Student: Which surface of the target does this nanobody cover?

The target, a bacterial nucleotidyltransferase: MMTQRTIVAALNGKRAYMHEQFGVKKLALFGSFAAGTAGKSSDVDLIIEFDRPIGLKFMRLAEYLEKLLGRKVDVLTPDGLKGIRTKTAADSIRKGLKYV

The starting nanobody: EVQLVESGGGVVQPGGSLRLSCAASGFTFSSSPMYWYRQAAGIERELIAYITRLGFKAYVDSVKGRFTISRDNSENTMYLQMNSLRAEDTGLYYCARTGDDNSNGTEKPEEMAHWGQGTLVTVSS

Predicted complex (target, then binder):
Amino acid sequence: MMTQRTIVAALNGKRAYMHEQFGVKKLALFGSFAAGTAGKSSDVDLIIEFDRPIGLKFMRLAEYLEKLLGRKVDVLTPDGLKGIRTKTAADSIRKGLKYV
Amino acid sequence: EVQLVESGGGVVQPGGSLRLSCAASGFTFSSSPMYWYRQAAGIERELIAYITRLGFKAYVDSVKGRFTISRDNSENTMYLQMNSLRAEDTGLYYCARTGDDNSNGTEKPEEMAHWGQGTLVTVSS
């Protein structure tokens, strides 16, 4: 069963690869896995900051992460977080981040 | 019934600008990645830009810096702002979606379940 701890370990084990291949600079969990409320079918919610724009390679990164973690992954970026209209939701995400 | 209706195409001179719209209905727009494709005469449709449900935007190299994709979930509408247009941008522009909740998208046009009818963009002097 995937837990916060196992997800963090899997992501940490691939940090160098993700940086070199996709420009991943910072990586954090949010959502149900970060809050400890995830169920068996929960998606993994990640916020990812990149060194530079990755363009369409983003789709390949997302596919890679889904294979690595064995479940669907939703990716948010810092710019996307700024676009969240509900300030309470945005603040909750910022305060609940679990950095990898 | 899913419907995608493009508008905003037209004839412009090189260096000009156009803004395309894709009005969507028949599905939960805010949960779906959305795509812009274009098709020049005699060639296959090519992906030019997409936007995920969480707002990540990506472009092919040939339009990067000139085109901007956006979405307005309250209006169920996706946009493509096209600046610094070139003759090579001439073609039929389509919006598309996959039909499942693939939140991060796909590069494969055969995985698109729904297409609009297209709007024509002609860049000529």

Tutor: It covers a hydrophobic helical patch around target Leu56, Phe58 and Met59, and the strand from Val73 to Leu76. Numbering is sequential along each chain. All structures and outcomes here are computed predictions, not measurements.

Student: What about Ser103Ala + Asn104Thr in CDR3? Both original residues hydrogen-bond to target Val73's backbone; serine also bonds to Asp74, and asparagine touches Phe58 and Ala62.

Tutor: The design scores below the start, which remains the baseline. It has no reliable pose, though lost hydrogen bonds are a plausible cause.

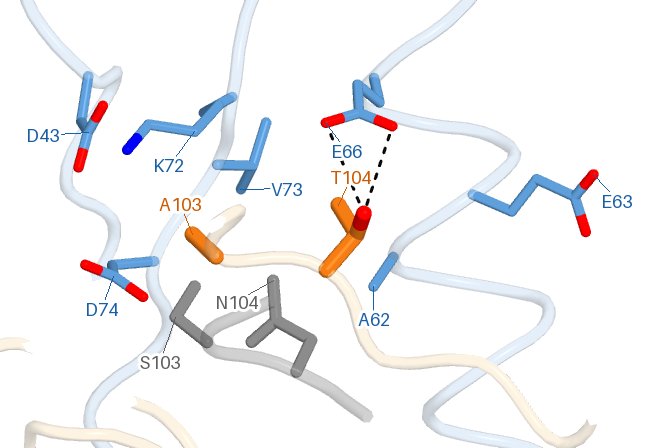
Ser103Ala + Asn104Thr near target Val73 and Asp74, with old side chains gray, new ones orange and target residues blue. Only one of the repeated predictions is pictured each time, with dashes for its possible hydrogen bonds; a bond that most other predictions lack is treated as absent in the text.

Student: And Tyr50Trp + Glu107Tyr? Tyr50 in CDR2 touches target Leu56 and Met59; Glu107 in CDR3 touches Met59 and forms a salt bridge with Arg60.

Tutor: The modelled interface deteriorates. Placement is uncertain, so crowding by the larger rings is only a guess.

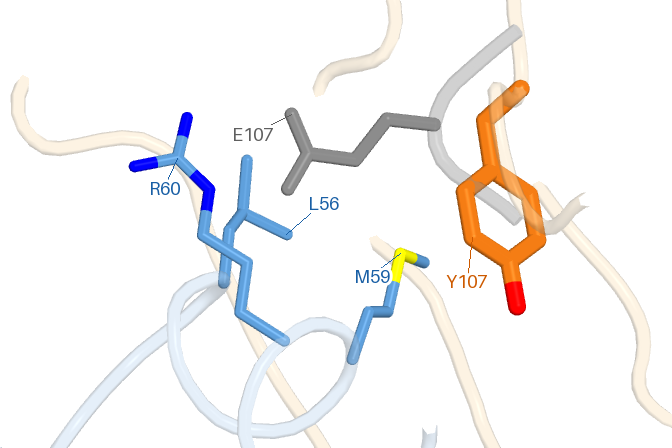
Glu107Tyr overlaid on the earlier pose, beside target Leu56, Met59 and Arg60.

Student: What of Tyr50Ile + Phe56Tyr? Besides Tyr50's helix contacts, this involves Phe56, against target Ile54, Phe58 and Thr77.

Tutor: The modelled interface improves greatly, and this becomes the baseline. Ile50 touches target Met59, while Tyr56 meets Phe58 and Met59 and hydrogen-bonds to Gly55's backbone. Binder Asn104 gains a bond to target Val75's backbone. The added hydroxyl and smaller neighbor may seat the binder better, but their contributions are inseparable here.

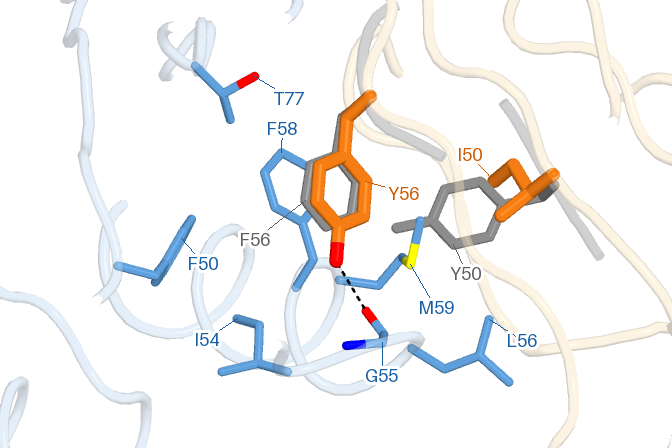
Tyr50Ile + Phe56Tyr among target Gly55, Leu56, Phe58 and Met59.

Student: How does Ile50Leu + Asn104Val fare? Ile50 rests on target Met59; Asn104 touches Ala62 and bonds to the Val73 and Val75 backbones.

Tutor: It scores below the baseline. Both new residues touch target Phe58, but valine's side chain cannot hydrogen-bond, and binder Tyr56 loses its bond too. Extra packing apparently fails to compensate.

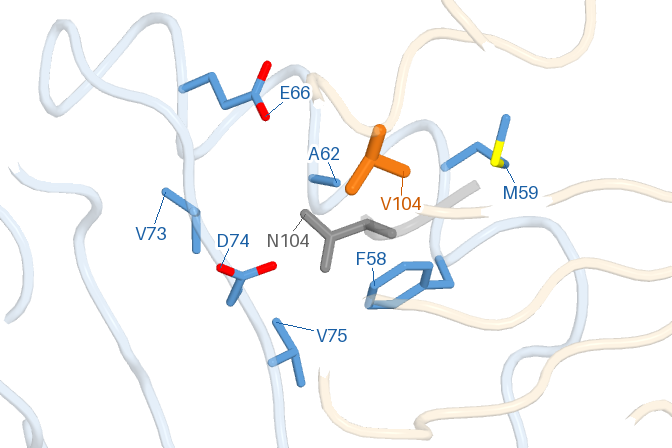
Asn104Val beside target Phe58, Ala62, Val73 and Val75.

Student: And Ile50Asp + Asn104Ser, at those same contacts?

Tutor: The modelled interaction gets much weaker, with no dependable pose. Aspartate probably suits the hydrophobic patch poorly, and serine may be too short to bridge the strand.

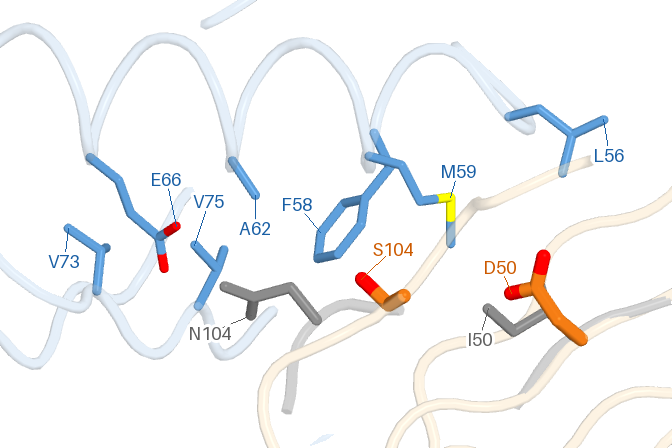
Ile50Asp + Asn104Ser overlaid on the earlier pose, near target Met59, Val73 and Val75.

Student: Binder Arg53 forms a salt bridge with target Asp74, and Ser103 hydrogen-bonds to it. What does Arg53Tyr + Ser103His do?

Tutor: The modelled interface deteriorates. Both replacements hydrogen-bond to Asp74, so the contacts offer little explanation; perhaps rings fit awkwardly there.

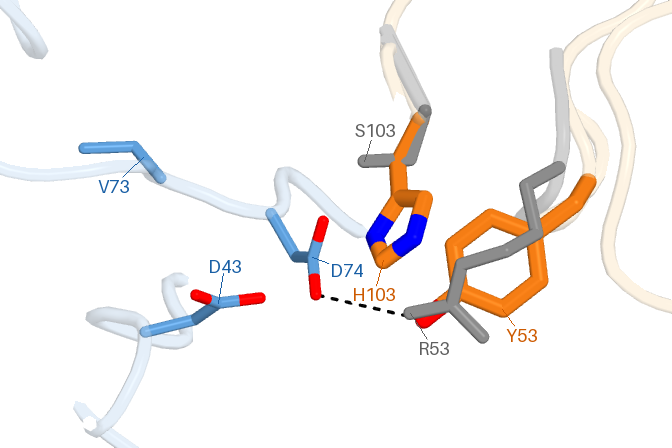
Arg53Tyr + Ser103His around target Asp43, Val73 and Asp74.

Student: Then Arg53His + Glu107Ile? Arg53 pairs with target Asp74, while Glu107 pairs with Arg60 and now touches Leu56.

Tutor: That scores far below the baseline. His53 hydrogen-bonds to target Asp74 and Ile107 touches Met59. Both salt bridges vanish, but it may matter more that binder Ser103 and Asn104 lose their bonds to target Asp74 and Val75.

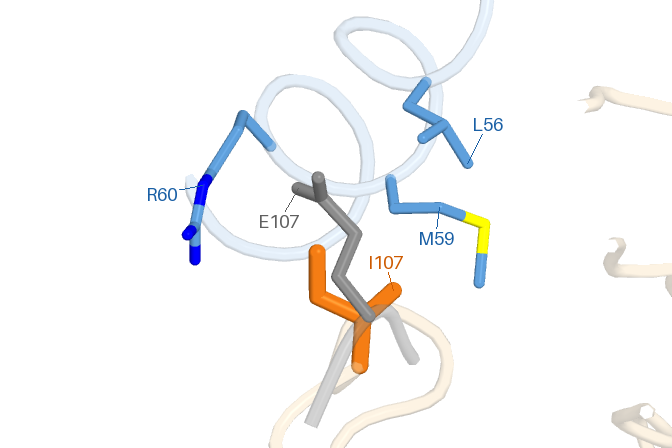
Glu107Ile beside target Leu56, Met59 and Arg60.

Student: What about Lys57Ile + Asn102Arg, where neither original residue steadily contacts the target?

Tutor: The modelled interaction gets stronger, and both edits join the baseline. Neither new residue makes steady contact either. Binder Glu107 regains target Met59, but the cause remains unclear.

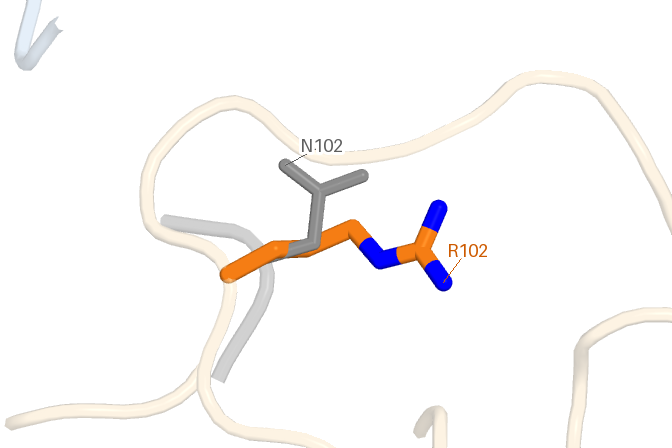
Asn102Arg, with no target residue close enough to draw.

Student: And Leu54Phe + Glu107Thr? Leu54 lies along target Asp74, Val75 and Leu76; Glu107 meets Leu56, Met59 and Arg60.

Tutor: This scores below the new baseline. Phe54 loses target Val75, Thr107 keeps only Leu56 and Met59, and binder Arg53 loses its salt bridge. Possibly the ring follows the strand less well than leucine.

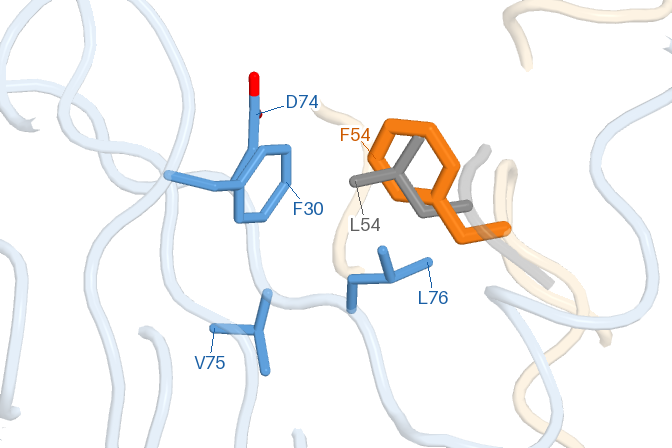
Leu54Phe near target Phe30, Asp74, Val75 and Leu76.

Student: How about Ile50Phe + Ala58Val? Ile50 touches target Met59, and Ala58 sits against Gly55 and Leu56.

Tutor: The modelled interface deteriorates sharply. Without a trustworthy pose, I can only suspect too little room for the added bulk.

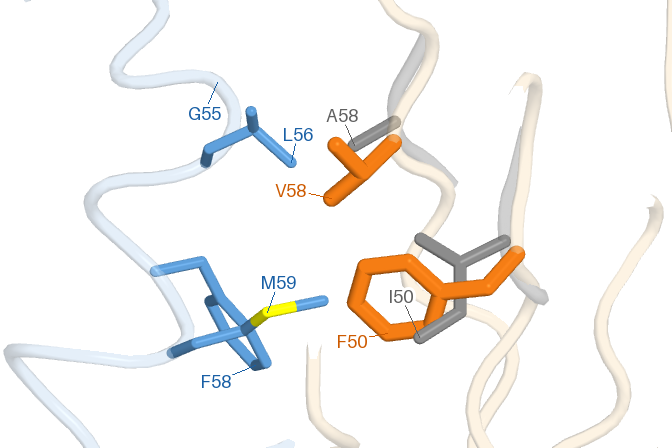
Ile50Phe + Ala58Val near target Gly55, Leu56 and Met59.

Student: What happens with Asp101Glu + Glu107Tyr? Asp101 grazes target Lys72, and Glu107 meets Leu56, Met59 and Arg60.

Tutor: The modelled interaction gets weaker. Glu101 still only grazes Lys72. Tyr107 lies against target Met59 and Arg60, without the salt bridge or Leu56 contact, suggesting a poor fit for the ring.

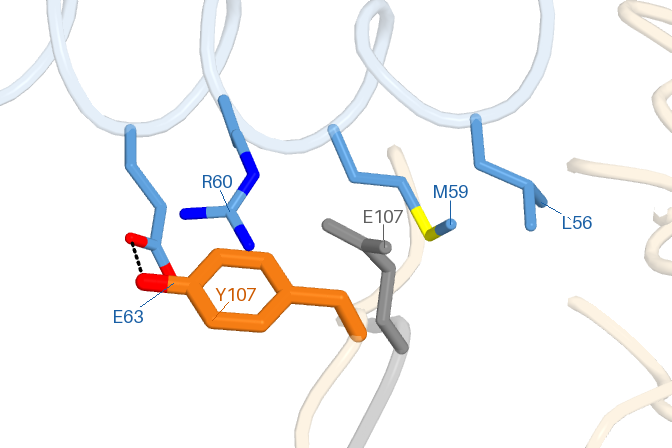
Glu107Tyr beside target Leu56, Met59, Arg60 and Glu63.

Student: And Tyr56Met + Thr106Leu? Tyr56 bonds to target Gly55 and touches Phe58; Thr106 just brushes Met59.

Tutor: It scores far below the baseline, and its pose is uncertain. Methionine lacks the hydroxyl that reaches Gly55, which may contribute.

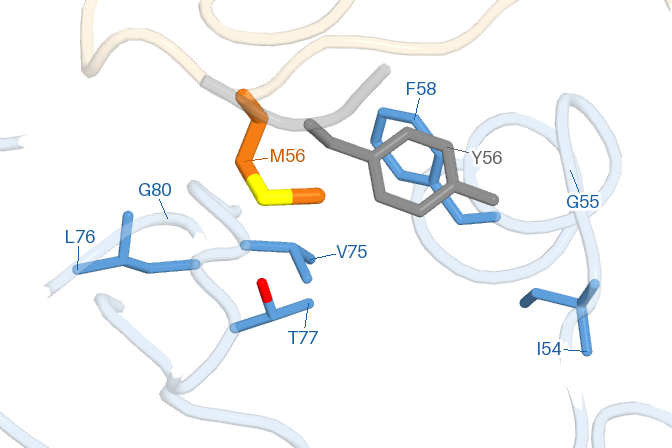
Tyr56Met near target Gly55, Phe58 and Thr77.

Student: What of Ile50Tyr + Arg53Lys, changing the partners of target Met59 and Asp74?

Tutor: The modelled interaction gets much weaker. Tyr50 touches target Leu56 and Met59, while Lys53 scarcely reaches Asp74. Tyrosine's bulk may shift the binder, though this pair cannot establish that.

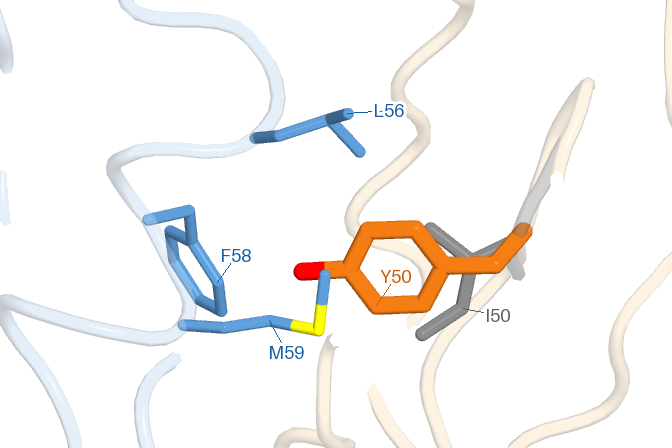
Ile50Tyr against target Leu56, Phe58 and Met59.

Student: And Glu107Thr + Glu111Asp? Glu107 meets target Leu56, Met59 and Arg60; Glu111 has no steady partner.

Tutor: The modelled interface is about as good as before, and the baseline stays. Asp111 makes no steady contact, while Thr107 keeps target Leu56 and Met59. The Arg60 salt bridge therefore looks dispensable.

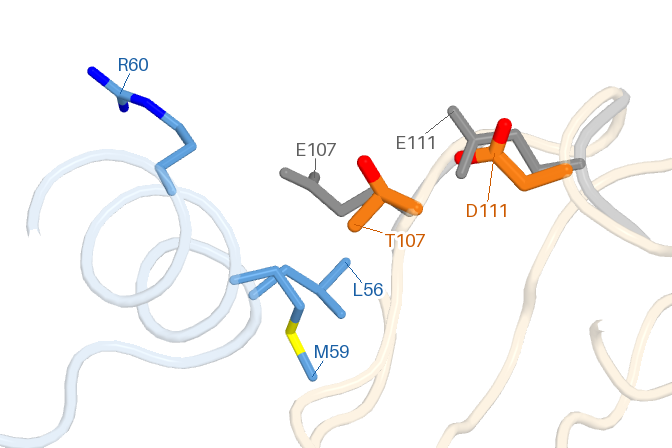
Glu107Thr + Glu111Asp, with target Leu56, Met59 and Arg60.

Student: How does Tyr56Met + Asn104Tyr fare? The original residues bond to the target backbone at Gly55, Val73 and Val75.

Tutor: It scores far below the baseline. Met56 touches target Phe58, Val75 and Thr77, and Tyr104 keeps the Val75 bond. The Gly55 and Val73 bonds disappear, as does binder Ser103's bond to target Asp74, probably a costly combination.

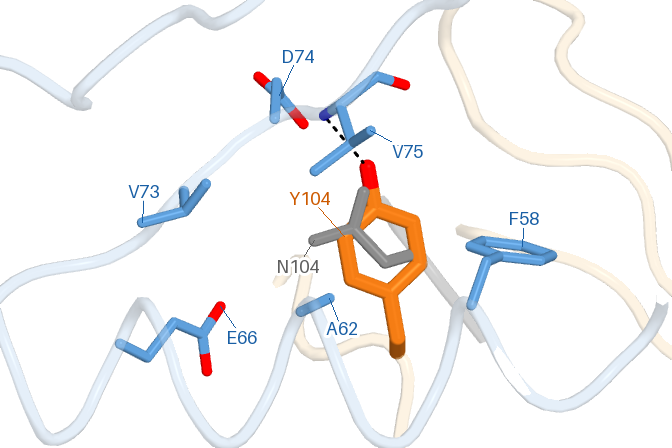
Asn104Tyr among target Phe58, Ala62, Asp74 and Val75.

Student: What about Ile50Tyr + Ser103Pro? Ile50 touches target Met59, and Ser103 bonds to Asp74.

Tutor: The modelled interface deteriorates greatly. Tyr50 again adds target Leu56, while Pro103 only skims Val73 and Asp74. The ring's bulk, the missing serine hydroxyl or both could be responsible.

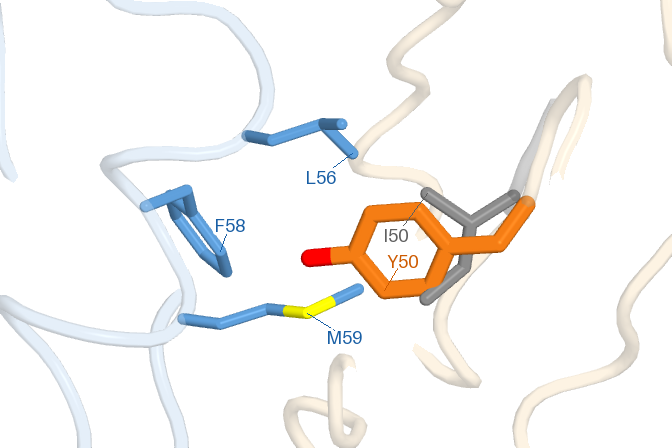
Ile50Tyr beside target Leu56, Phe58 and Met59.

Student: And Thr52Val + Tyr56Met? Thr52 brushes target Phe58, which Tyr56 touches while bonding to Gly55.

Tutor: The modelled interaction gets far weaker. Val52 remains marginal; Met56 touches target Phe58, Leu76 and Thr77 without bonding to Gly55. Every Met56 design fares badly, suggesting tyrosine matters, although each carries another edit.

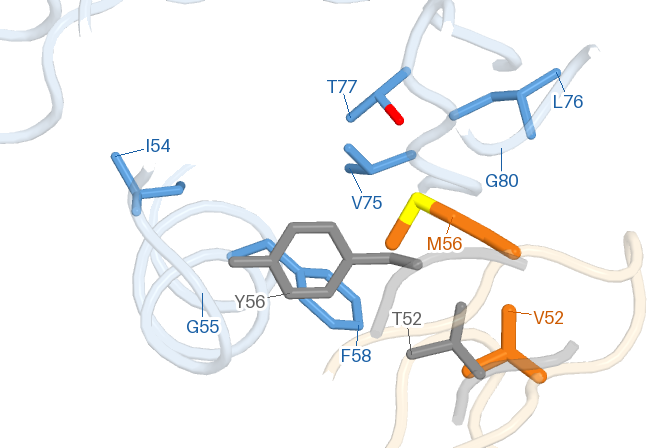
Thr52Val + Tyr56Met near target Gly55, Phe58, Leu76 and Thr77.

Student: What does Ala58Glu + Asn104Tyr do? Ala58 rests on target Gly55 and Leu56; Asn104 bridges Val73 and Val75.

Tutor: That design scores far below the baseline. Glu58 bonds to target Gly55 in place of binder Tyr56. Tyr104 touches target Phe58, Met59 and Ala62 but forms no strand bonds, and binder Leu54 loses target Asp74 and Val75. The larger residues seem to pull the binder off the strand.

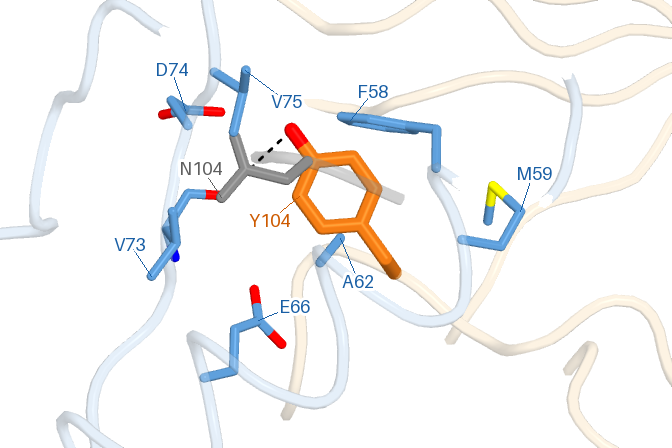
Asn104Tyr near target Phe58, Met59 and Ala62, with the old binder overlaid on the new pose.

Student: And Arg53Lys + Glu107Thr? The original residues form salt bridges with target Asp74 and Arg60.

Tutor: The modelled interface improves, making this the baseline. Lys53 has no steady contact, and Thr107 keeps target Leu56 and Met59. Binder Ile50 gains target Leu56, binder Tyr56 gains Met59, and binder Asp101 forms a backbone hydrogen bond to Lys72. Closer seating may outweigh the lost bridges. Neither edit brings improvement in its other pairings, so context seems important.

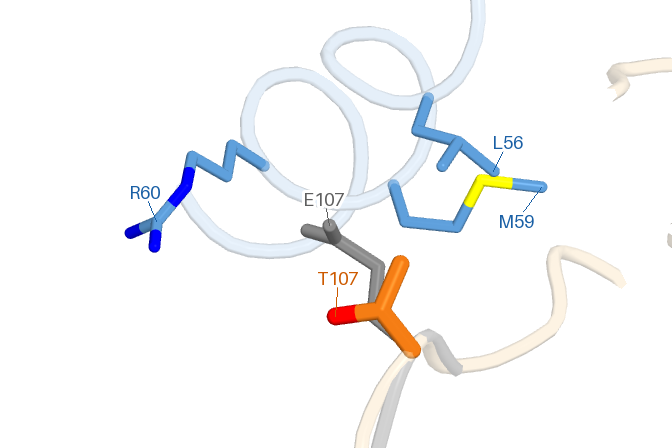
Glu107Thr beside target Leu56, Met59 and Arg60.

Student: Which design is best overall?

Tutor: The one carrying Tyr50Ile + Arg53Lys + Phe56Tyr + Lys57Ile + Asn102Arg + Glu107Thr. It scores far above the start, with a confidently predicted interface.

Its sequence: EVQLVESGGGVVQPGGSLRLSCAASGFTFSSSPMYWYRQAAGIERELIAIITKLGYIAYVDSVKGRFTISRDNSENTMYLQMNSLRAEDTGLYYCARTGDDRSNGTTKPEEMAHWGQGTLVTVSS

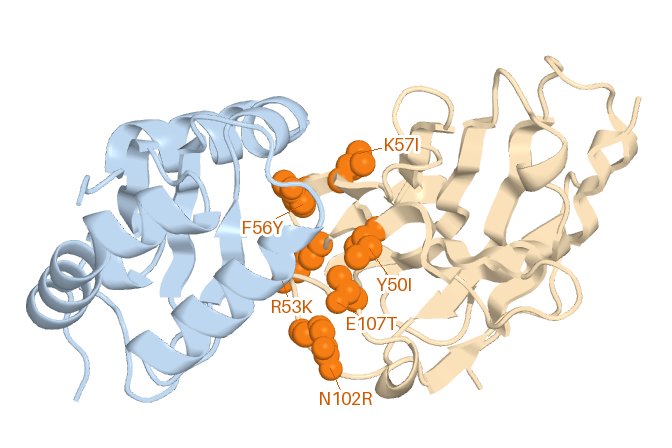
The final complex, target pale blue and binder pale orange, with side chains that differ from the start as orange spheres.

Student: So what does this target want from a binder?

Tutor: The predictions favor modest, uncharged side chains over target Leu56 and Met59, a patch covered by binder Leu47, Ile50, Ala58 and Thr107. They also favor well-placed hydrogen bonds: binder Tyr56 to target Gly55's backbone, Ser103 to target Asp74, and Asn104 to the target's Val73 and Val75 backbones. Binder Leu54 lines that strand, and Asp101 meets target Lys72.

Salt bridges to target Arg60 and Asp74 appear optional. The predictions argue against aromatic rings at binder positions 50, 54, 104 and 107, aspartate at 50, methionine at 56, larger residues at 58, and replacing Ser103 or Asn104. Because the edits come in pairs, each single-position preference remains an inference.